The surface this antibody Fv covers on the UPF0033 domain-containing protein of an unclassified Pelagibacteraceae is built from loops and helices, with hydrophobic side chains set among acidic and basic ones. All structures and binding effects described here are computed, and none has been measured.

Target sequence: MKKKEIKHLDTKGYECPIPVLKTKKYIKNLEKNSIIHIESDDKLSEYDFKNFCNENNYNLLSVNKINNIIHIKIKI

Starting design: VH: EVQLVQSGAEVKKPGASVKVSCKASGYTYTTYMTHWVRQAPGQGLEWIGGISPHVGIPVYRRKFQGRVTMTADTSTSTVYMELSSLRSEDTAVYYCARSINRRSLGVWGQGTLVTVSS VL: DVQVTQSPSSLSASVGDRVTITCRSSQSLSLFGGHFITSWYLHKPGKAPQLLIYEEKNRASGVPDRFSGSGSGTDFTLTISSLQPEDFATYYCMQRGVQTITFGQGTKVEIK

Predicted starting complex, target first:
């Protein structure tokens, strides 16, 4: 199997739940097992994406907070 | 300054549908959710749902799932709420409100009275 | 859905009185992995609601300093330190989860 490219989605400037809604739209045409790196600056994004992954059985790979930016990686 | 202007009052019979509009002025970028909140006579405020005009995807309160449809027309800066299968208990003032300063409803429309009577 | 209960449902007060309104969530923030953000609104007949307090304790622009908010967990409080004639209204707390919004049932503050 070939290593899949990490897709990037910038959701900075959007309040929750918009980062998750943008992610839902973005992944609609992505292959299963794709890895998406989302950036958000809403403090609640960590919890919104935890719920999103749990509801859809996606893997929440990481959550890193750097300079008030939340970096979320998920595997669908 | 952001202002929200709603469509005028409506009178409907039970079983009909109503579509209320909410036009934003003074601000065309849509990084915030637009929410709908109603108040029936003698009752408190009740959240119905919200929509991201940019993404076009709504979130509905479970109670209204299946009866409510929210849409957005970004070319006119307008959000719509349609409520179907109307009942007398749907008589209320319907407000649109926009999130400002994240997580609070800082800008409100003037309200739209919807009366459902037989 | 989370239920939000305000106390009292109504009260009578005089100009100059200190008024305290409480807002209680039926569920703890920790139980659902979400964080409920509490805000407070003033509502008068024939007018749209007006934001008073956001994120538990921050006054909205133009709101007098006699209004203050506090609380954590499931219990939140709006205090009016010295009631003024324009403060007779119905007050609502709103708790916002990640994707949901719930209003309390309201507290009507009436002139004594």
């Amino acid at each position: 199997m070939k290593k899949k490219e990490i897709k990037h989605l910038d959701t900075k400037g959007y309040e929750c739940p918009i980062p998750v809604l943008k992610t839902k739209k973005y992944i609609k045409n992505l292959e299963k097992n794709s890895i998406i790196h989302i950036e958000s600056d809403d403090k609640l994004s960590e919890y919104d994406f935890k719920n999103f992954c749990n509801e859809n059985n996606y893997n929440l790979l990481s959550v890193n907070k750097i300079n008030n930016i939340i970096h979320i990686k998920i595997k669908i | 300054e952001v202002q929200l202007v709603q469509s005028g009052a409506e009178v409907k019979k039970p079983g009909a549908s109503v579509k209320v509009s909410c036009k934003a002025s003074g601000y065309t970028y849509t990084t915030y959710m637009t929410h709908w909140v109603r108040q029936a006579p003698g009752q408190g405020l009740e959240w119905i749902g919200g929509i991201s005009p940019h993404v076009g995807i709504p979130v509905y309160r479970r109670k209204f799932q299946g009866r409510v449809t929210m849409t957005a027309d970004t070319s006119t800066s307008t959000v719509y709420m349609e409520l179907s299968s109307l009942r007398s208990e749907d008589t209320a003032v319907y407000y649109c409100a926009r999130s400002i300063n994240r997580r609070s409803l800082g800008v409100w429309g003037q309200g739209t009275l919807v009366t459902v009577s037989s | 859905d989370v239920q939000v209960t305000q106390s009292p449902s109504s009260l009578s007060a005089s100009v100059g009185d200190r008024v305290t309104i409480t807002c209680r969530s039926s569920q703890s923030l920790s139980l659902f992995g979400g964080h409920f953000i509490t805000s407070w609104y003033l509502h008068k007949p024939g007018k749209a609601p007006q934001l008073l307090i956001y994120e538990e304790k921050n006054r909205a622009s133009g709101v007098p300093d006699r209004f203050s908010g506090s609380g954590s967990g499931t219990d939140f409080t709006l205090t009016i330190s010295s009631l003024q004639p324009e403060d007779f209204a119905t007050y609502y707390c709103m708790q916002r989860g990640v994707q949901t919004i719930t209003f309390g049932q309201g507290t009507k503050v009436e002139i004594k």

Numbering is sequential along each chain. Binder residues are marked VH or VL, and unmarked residues belong to the target.

The first mutant combines VH Y29E, VH Y32E and VH S52L. The first tyrosine has no regular partner, the second grazes E15 and I18, and the serine rests against I18. The calculation disfavors the set and finds no reliable binding mode. New acid near E15 may be repelled.

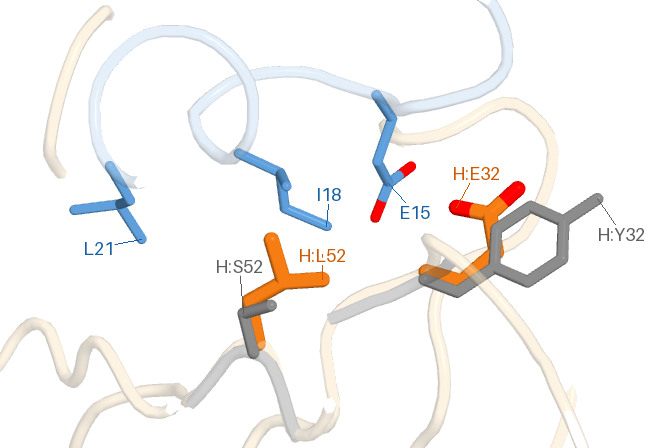
VH S52L and VH Y32E are overlaid on the earlier pose near E15, I18 and L21, with old side chains gray, new ones orange and target residues blue. Throughout, dashed lines are the polar contacts of just the one model drawn; the text counts only contacts that most of the models share.

Next come VH M33I, VL H35I and VL V98A. The methionine covers P17 and I18 and makes a backbone hydrogen bond to E15, the histidine meets L44 and Y47, and the valine Y47 and D48. Predicted binding is about level, so the start remains the working design. VH I33 keeps the backbone bond, VL I35 meets K43 and L44, and VL A98 keeps D48, suggesting an even trade in packing.

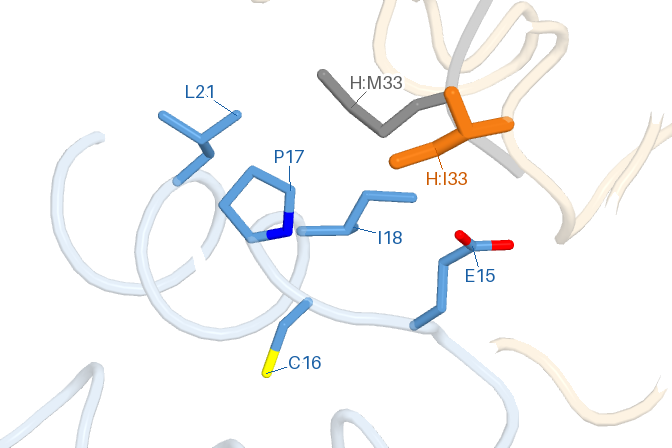
VH M33I is shown with E15, P17 and I18.

VH I57F replaces a side chain lying against L21, and VL G33E a glycine skimming Y47. The mutant is predicted to bind more weakly and cannot be placed with confidence. Either site may lack room for the added bulk.

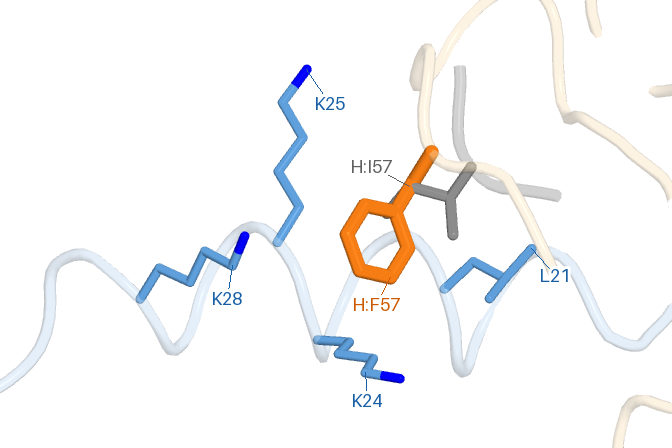
VH I57F appears beside L21, K24 and K25.

VH R102A, VH R103G and VL R96S replace arginines that form salt bridges with D41, D42 and E15, respectively. The modelled interface deteriorates sharply, leaving no dependable geometry. Lost charge pairing is the likely cause, though no single arginine is isolated.

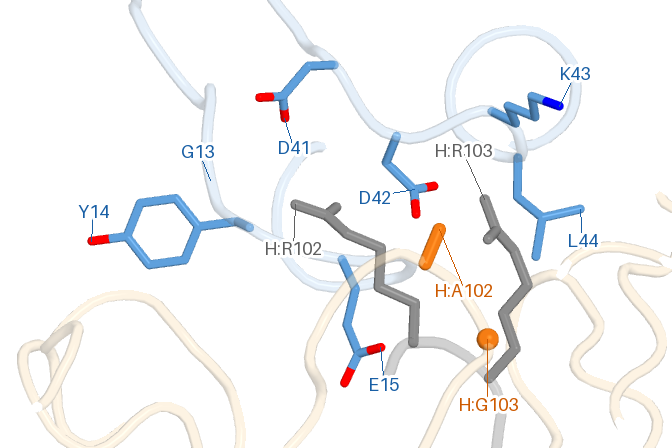
VH R102A and VH R103G are shown with E15, D41 and D42.

VH H54I replaces a histidine that leans on Y14 and hydrogen-bonds to Y14 and K22, while VL F32G removes a ring with no lasting target contact. This pair is predicted to bind more tightly and enters the working design. VH I54 still touches Y14 but makes neither hydrogen bond, so the contacts do not explain the gain.

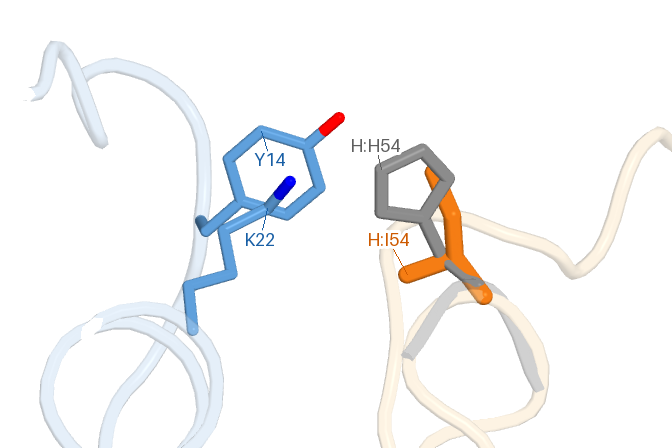
VH H54I appears with Y14 and K22.

VH Y32S and VH M33G shorten a tyrosine lying against E15 and a methionine spanning E15, P17 and I18. Together they are predicted to destabilize the complex greatly. No trustworthy arrangement emerges, perhaps because the hydrophobic P17 and I18 lose their cover.

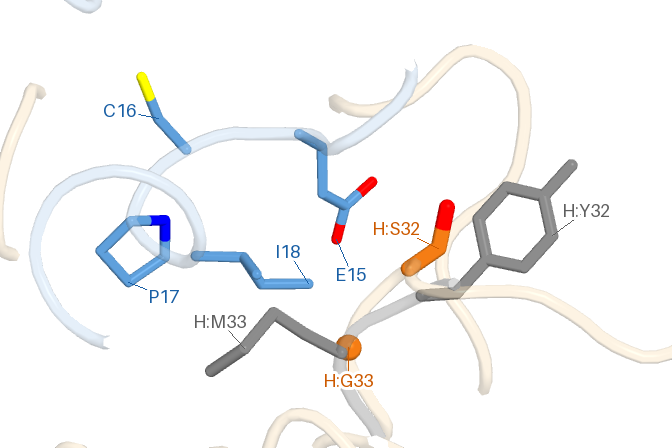
VH M33G and VH Y32S are overlaid on the earlier pose near E15, P17 and I18.

VH N101L and VL G34R alter residues without steady partners, and VL Q99D a glutamine that touches P17 and hydrogen-bonds to D48. The mutant is strongly disfavored by the calculation, and its placement is uncertain. Aspartate would plausibly set a negative charge against D48 where an amide donates a hydrogen bond.

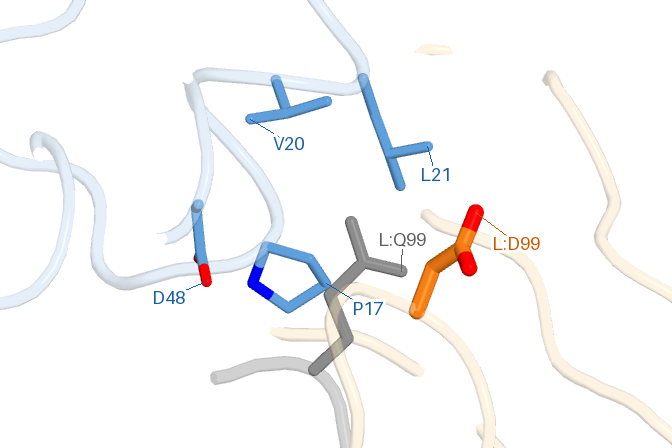
VL Q99D is drawn with P17 and D48.

Another mutant joins VH V55L, VH R102I and VL G97E. The valine contacts L21 and K22, the arginine pairs with D41 and touches G13 and E15, and the glycine grazes L44. Predicted binding is far weaker, with no settled orientation. Removing a base and adding an acid probably suits this acidic region poorly.

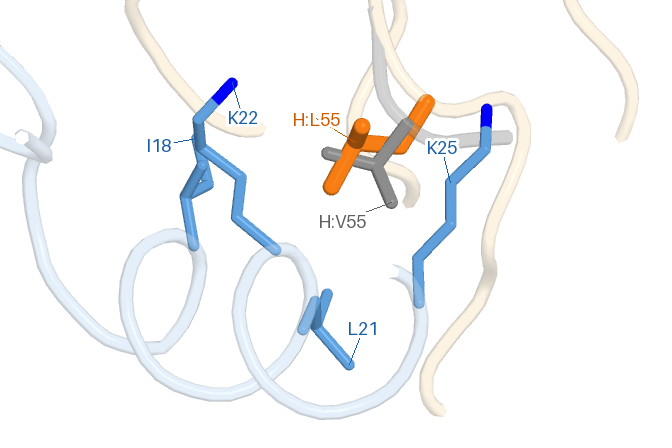
VH V55L is shown with L21, K22 and K25.

VH N101L returns alongside VL R96K and VL V98A. The asparagine has no fixed partner, the arginine hydrogen-bonds to the C16 backbone, and the valine touches Y47 and D48. The modelled interface improves, and all three swaps are carried forward. VL K96 keeps the backbone bond, VL A98 meets C16 and D48, and VH L101 stays unengaged. Smaller side chains may let the loops reseat: VL I37 reaches K43 and L44, and VH R103 gains a backbone hydrogen bond with E15, although other E15 contacts lapse.

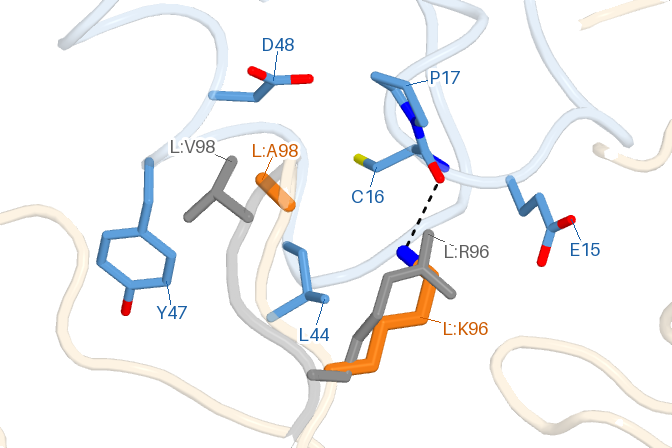
VL V98A and VL R96K appear with C16, Y47 and D48.

VH R102Y replaces the partner of D41, and VL A98R the alanine against C16 and D48. The calculation heavily disfavors this pair. VL R98 forms a salt bridge with D48 and touches N51, but VH Y102 holds nothing. The new bridge apparently cannot offset losing D41 or crowding the alanine's site.

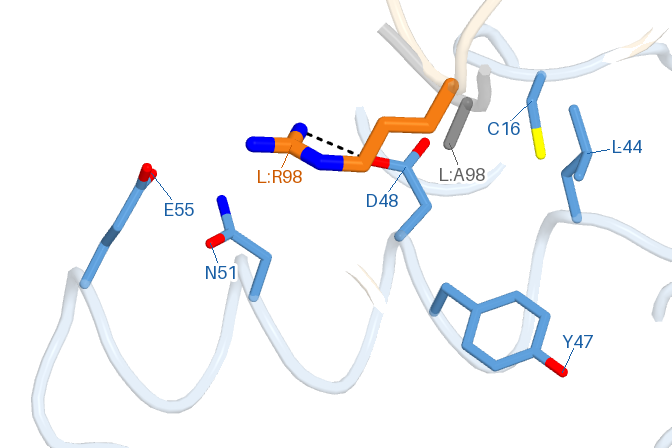
VL A98R is drawn with C16, D48 and N51.

VH S52E, VL G34R and VL H35M replace the serine on I18, an unengaged glycine and a histidine now hydrogen-bonded to Y47. Modelled binding hardly changes, and none is retained. VH E52 still meets I18, and VL M35 covers L44 and Y47. A backbone hydrogen bond gained at K25 may balance one lost at E15.

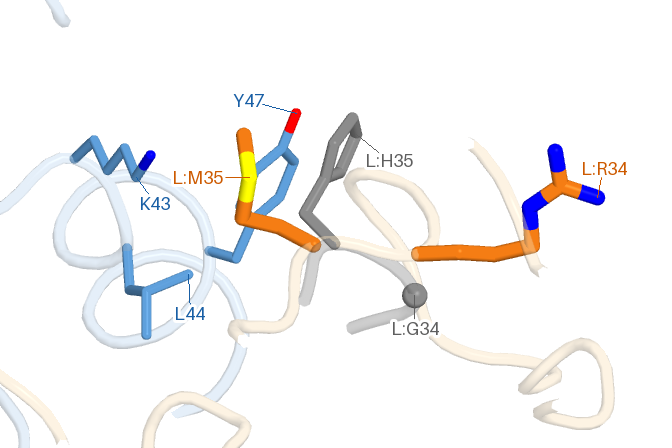
VL H35M and VL G34R are shown with K43, L44 and Y47.

VH V55I enlarges the valine on L21, and VL G33H a glycine now brushing N51. These swaps are predicted to destabilize the complex. VH I55 adds contact with K22, while VL H33 finds no partner. VH R103 loses its bond to E15 as VH S99 regains one, leaving the cause unclear.

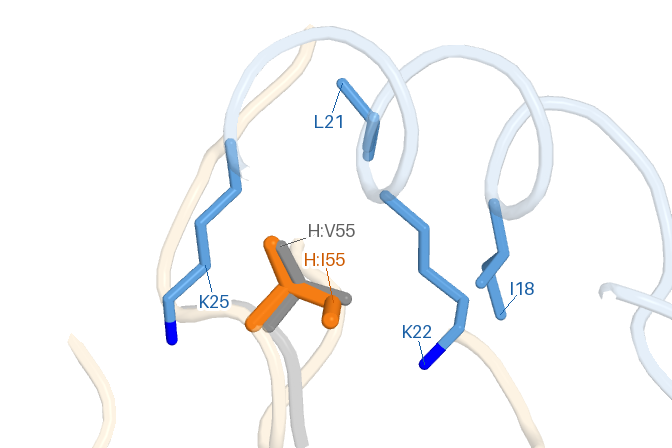
VH V55I appears beside L21 and K22.

VH T31P, VH Y32R and VH R102K change a threonine on Y14, a tyrosine grazing E15 and I18, and the arginine paired with D41. The calculation is essentially indifferent, and the working design stands. VH P31 keeps Y14, and VH R32 hydrogen-bonds to the G13 backbone, possibly compensating for the salt bridge that VH K102 does not make.

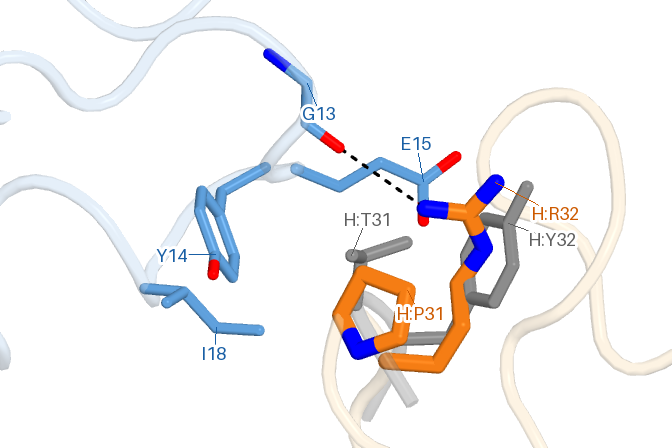
VH T31P and VH Y32R are drawn with G13, Y14 and E15.

VH I54E, VL L31N and VL H35M replace the isoleucine on Y14, a leucine without steady contacts and the histidine bonded to Y47. This mutant is predicted to bind more tightly and becomes the working design. VH E54 lies against Y14, hydrogen-bonds to it and forms a salt bridge with K22, while VL M35 spans K43, L44 and Y47. Because the methionine also appears in a neutral mutant, the glutamate is a plausible contributor, but neither is tested alone.

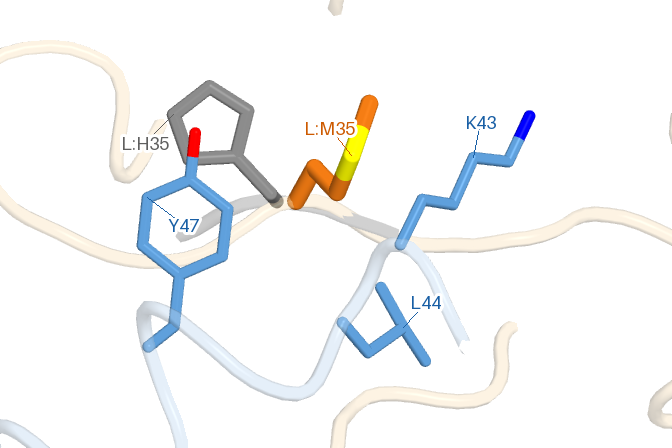
VL H35M is shown with K43, L44 and Y47.

VH S52F, VH S99D and VL G32N alter the serine on I18, a serine hydrogen-bonded to E15 and a glycine skimming Y47. The modelled interface deteriorates. VH F52 reaches Y14, I18 and K22, but VH E54 loses Y14; VL N32 only brushes L44 and Y47. The ring may displace its neighbor, and VH D99 probably repels the nearby E15.

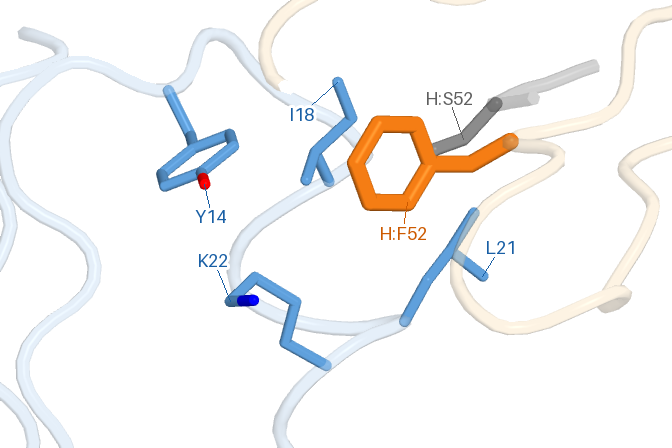
VH S52F appears with Y14, I18 and K22.

VH S99M replaces that same partner of E15, and VL I37V shortens a side chain against K43 and L44. Predicted binding stays much the same, and the swaps are set aside. Both new residues merely graze the old partners, suggesting that these contacts are dispensable.

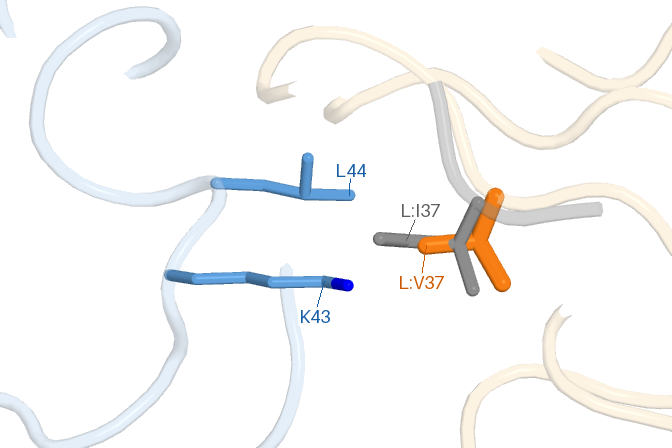
VL I37V is drawn with K43 and L44.

The best design overall carries VH H54E and VH N101L, with VL L31N, VL F32G, VL H35M, VL R96K and VL V98A. Its interface is modelled with confidence, and the calculation favors it far above the start.

Final design: VH: EVQLVQSGAEVKKPGASVKVSCKASGYTYTTYMTHWVRQAPGQGLEWIGGISPEVGIPVYRRKFQGRVTMTADTSTSTVYMELSSLRSEDTAVYYCARSILRRSLGVWGQGTLVTVSS VL: DVQVTQSPSSLSASVGDRVTITCRSSQSLSNGGGMFITSWYLHKPGKAPQLLIYEEKNRASGVPDRFSGSGSGTDFTLTISSLQPEDFATYYCMQKGAQTITFGQGTKVEIK

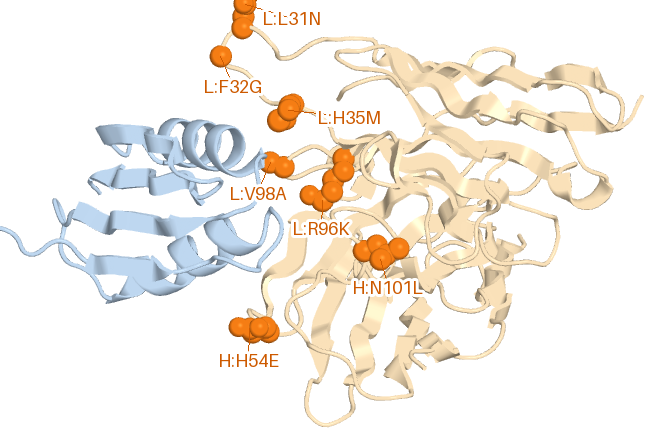
The final complex shows the target in pale blue, the binder in pale orange and side chains that differ from the start as orange spheres.

Against this target, the predictions favor nonpolar cover for two patches: VH M33, VH V55, VH I57 and VH V59 over P17, I18 and L21, and flexible VL M35 across L44 and Y47. Around them they favor matched polar groups, with an acid at VH 54 for Y14 and K22, arginine at VH 103 for D42, lysine at VL 96 for the C16 backbone, and an amide at VL 99 for D48 beside a small residue at VL 98. A basic residue at VH 102 appears preferred, although it has no steady contact in the final model. With the caution that swaps come in groups, the predictions argue against acids facing E15 or D48, stripping the basic residues, glycine at VH 33, and large hydrophobic replacements at VH 52, VH 55 or VH 57.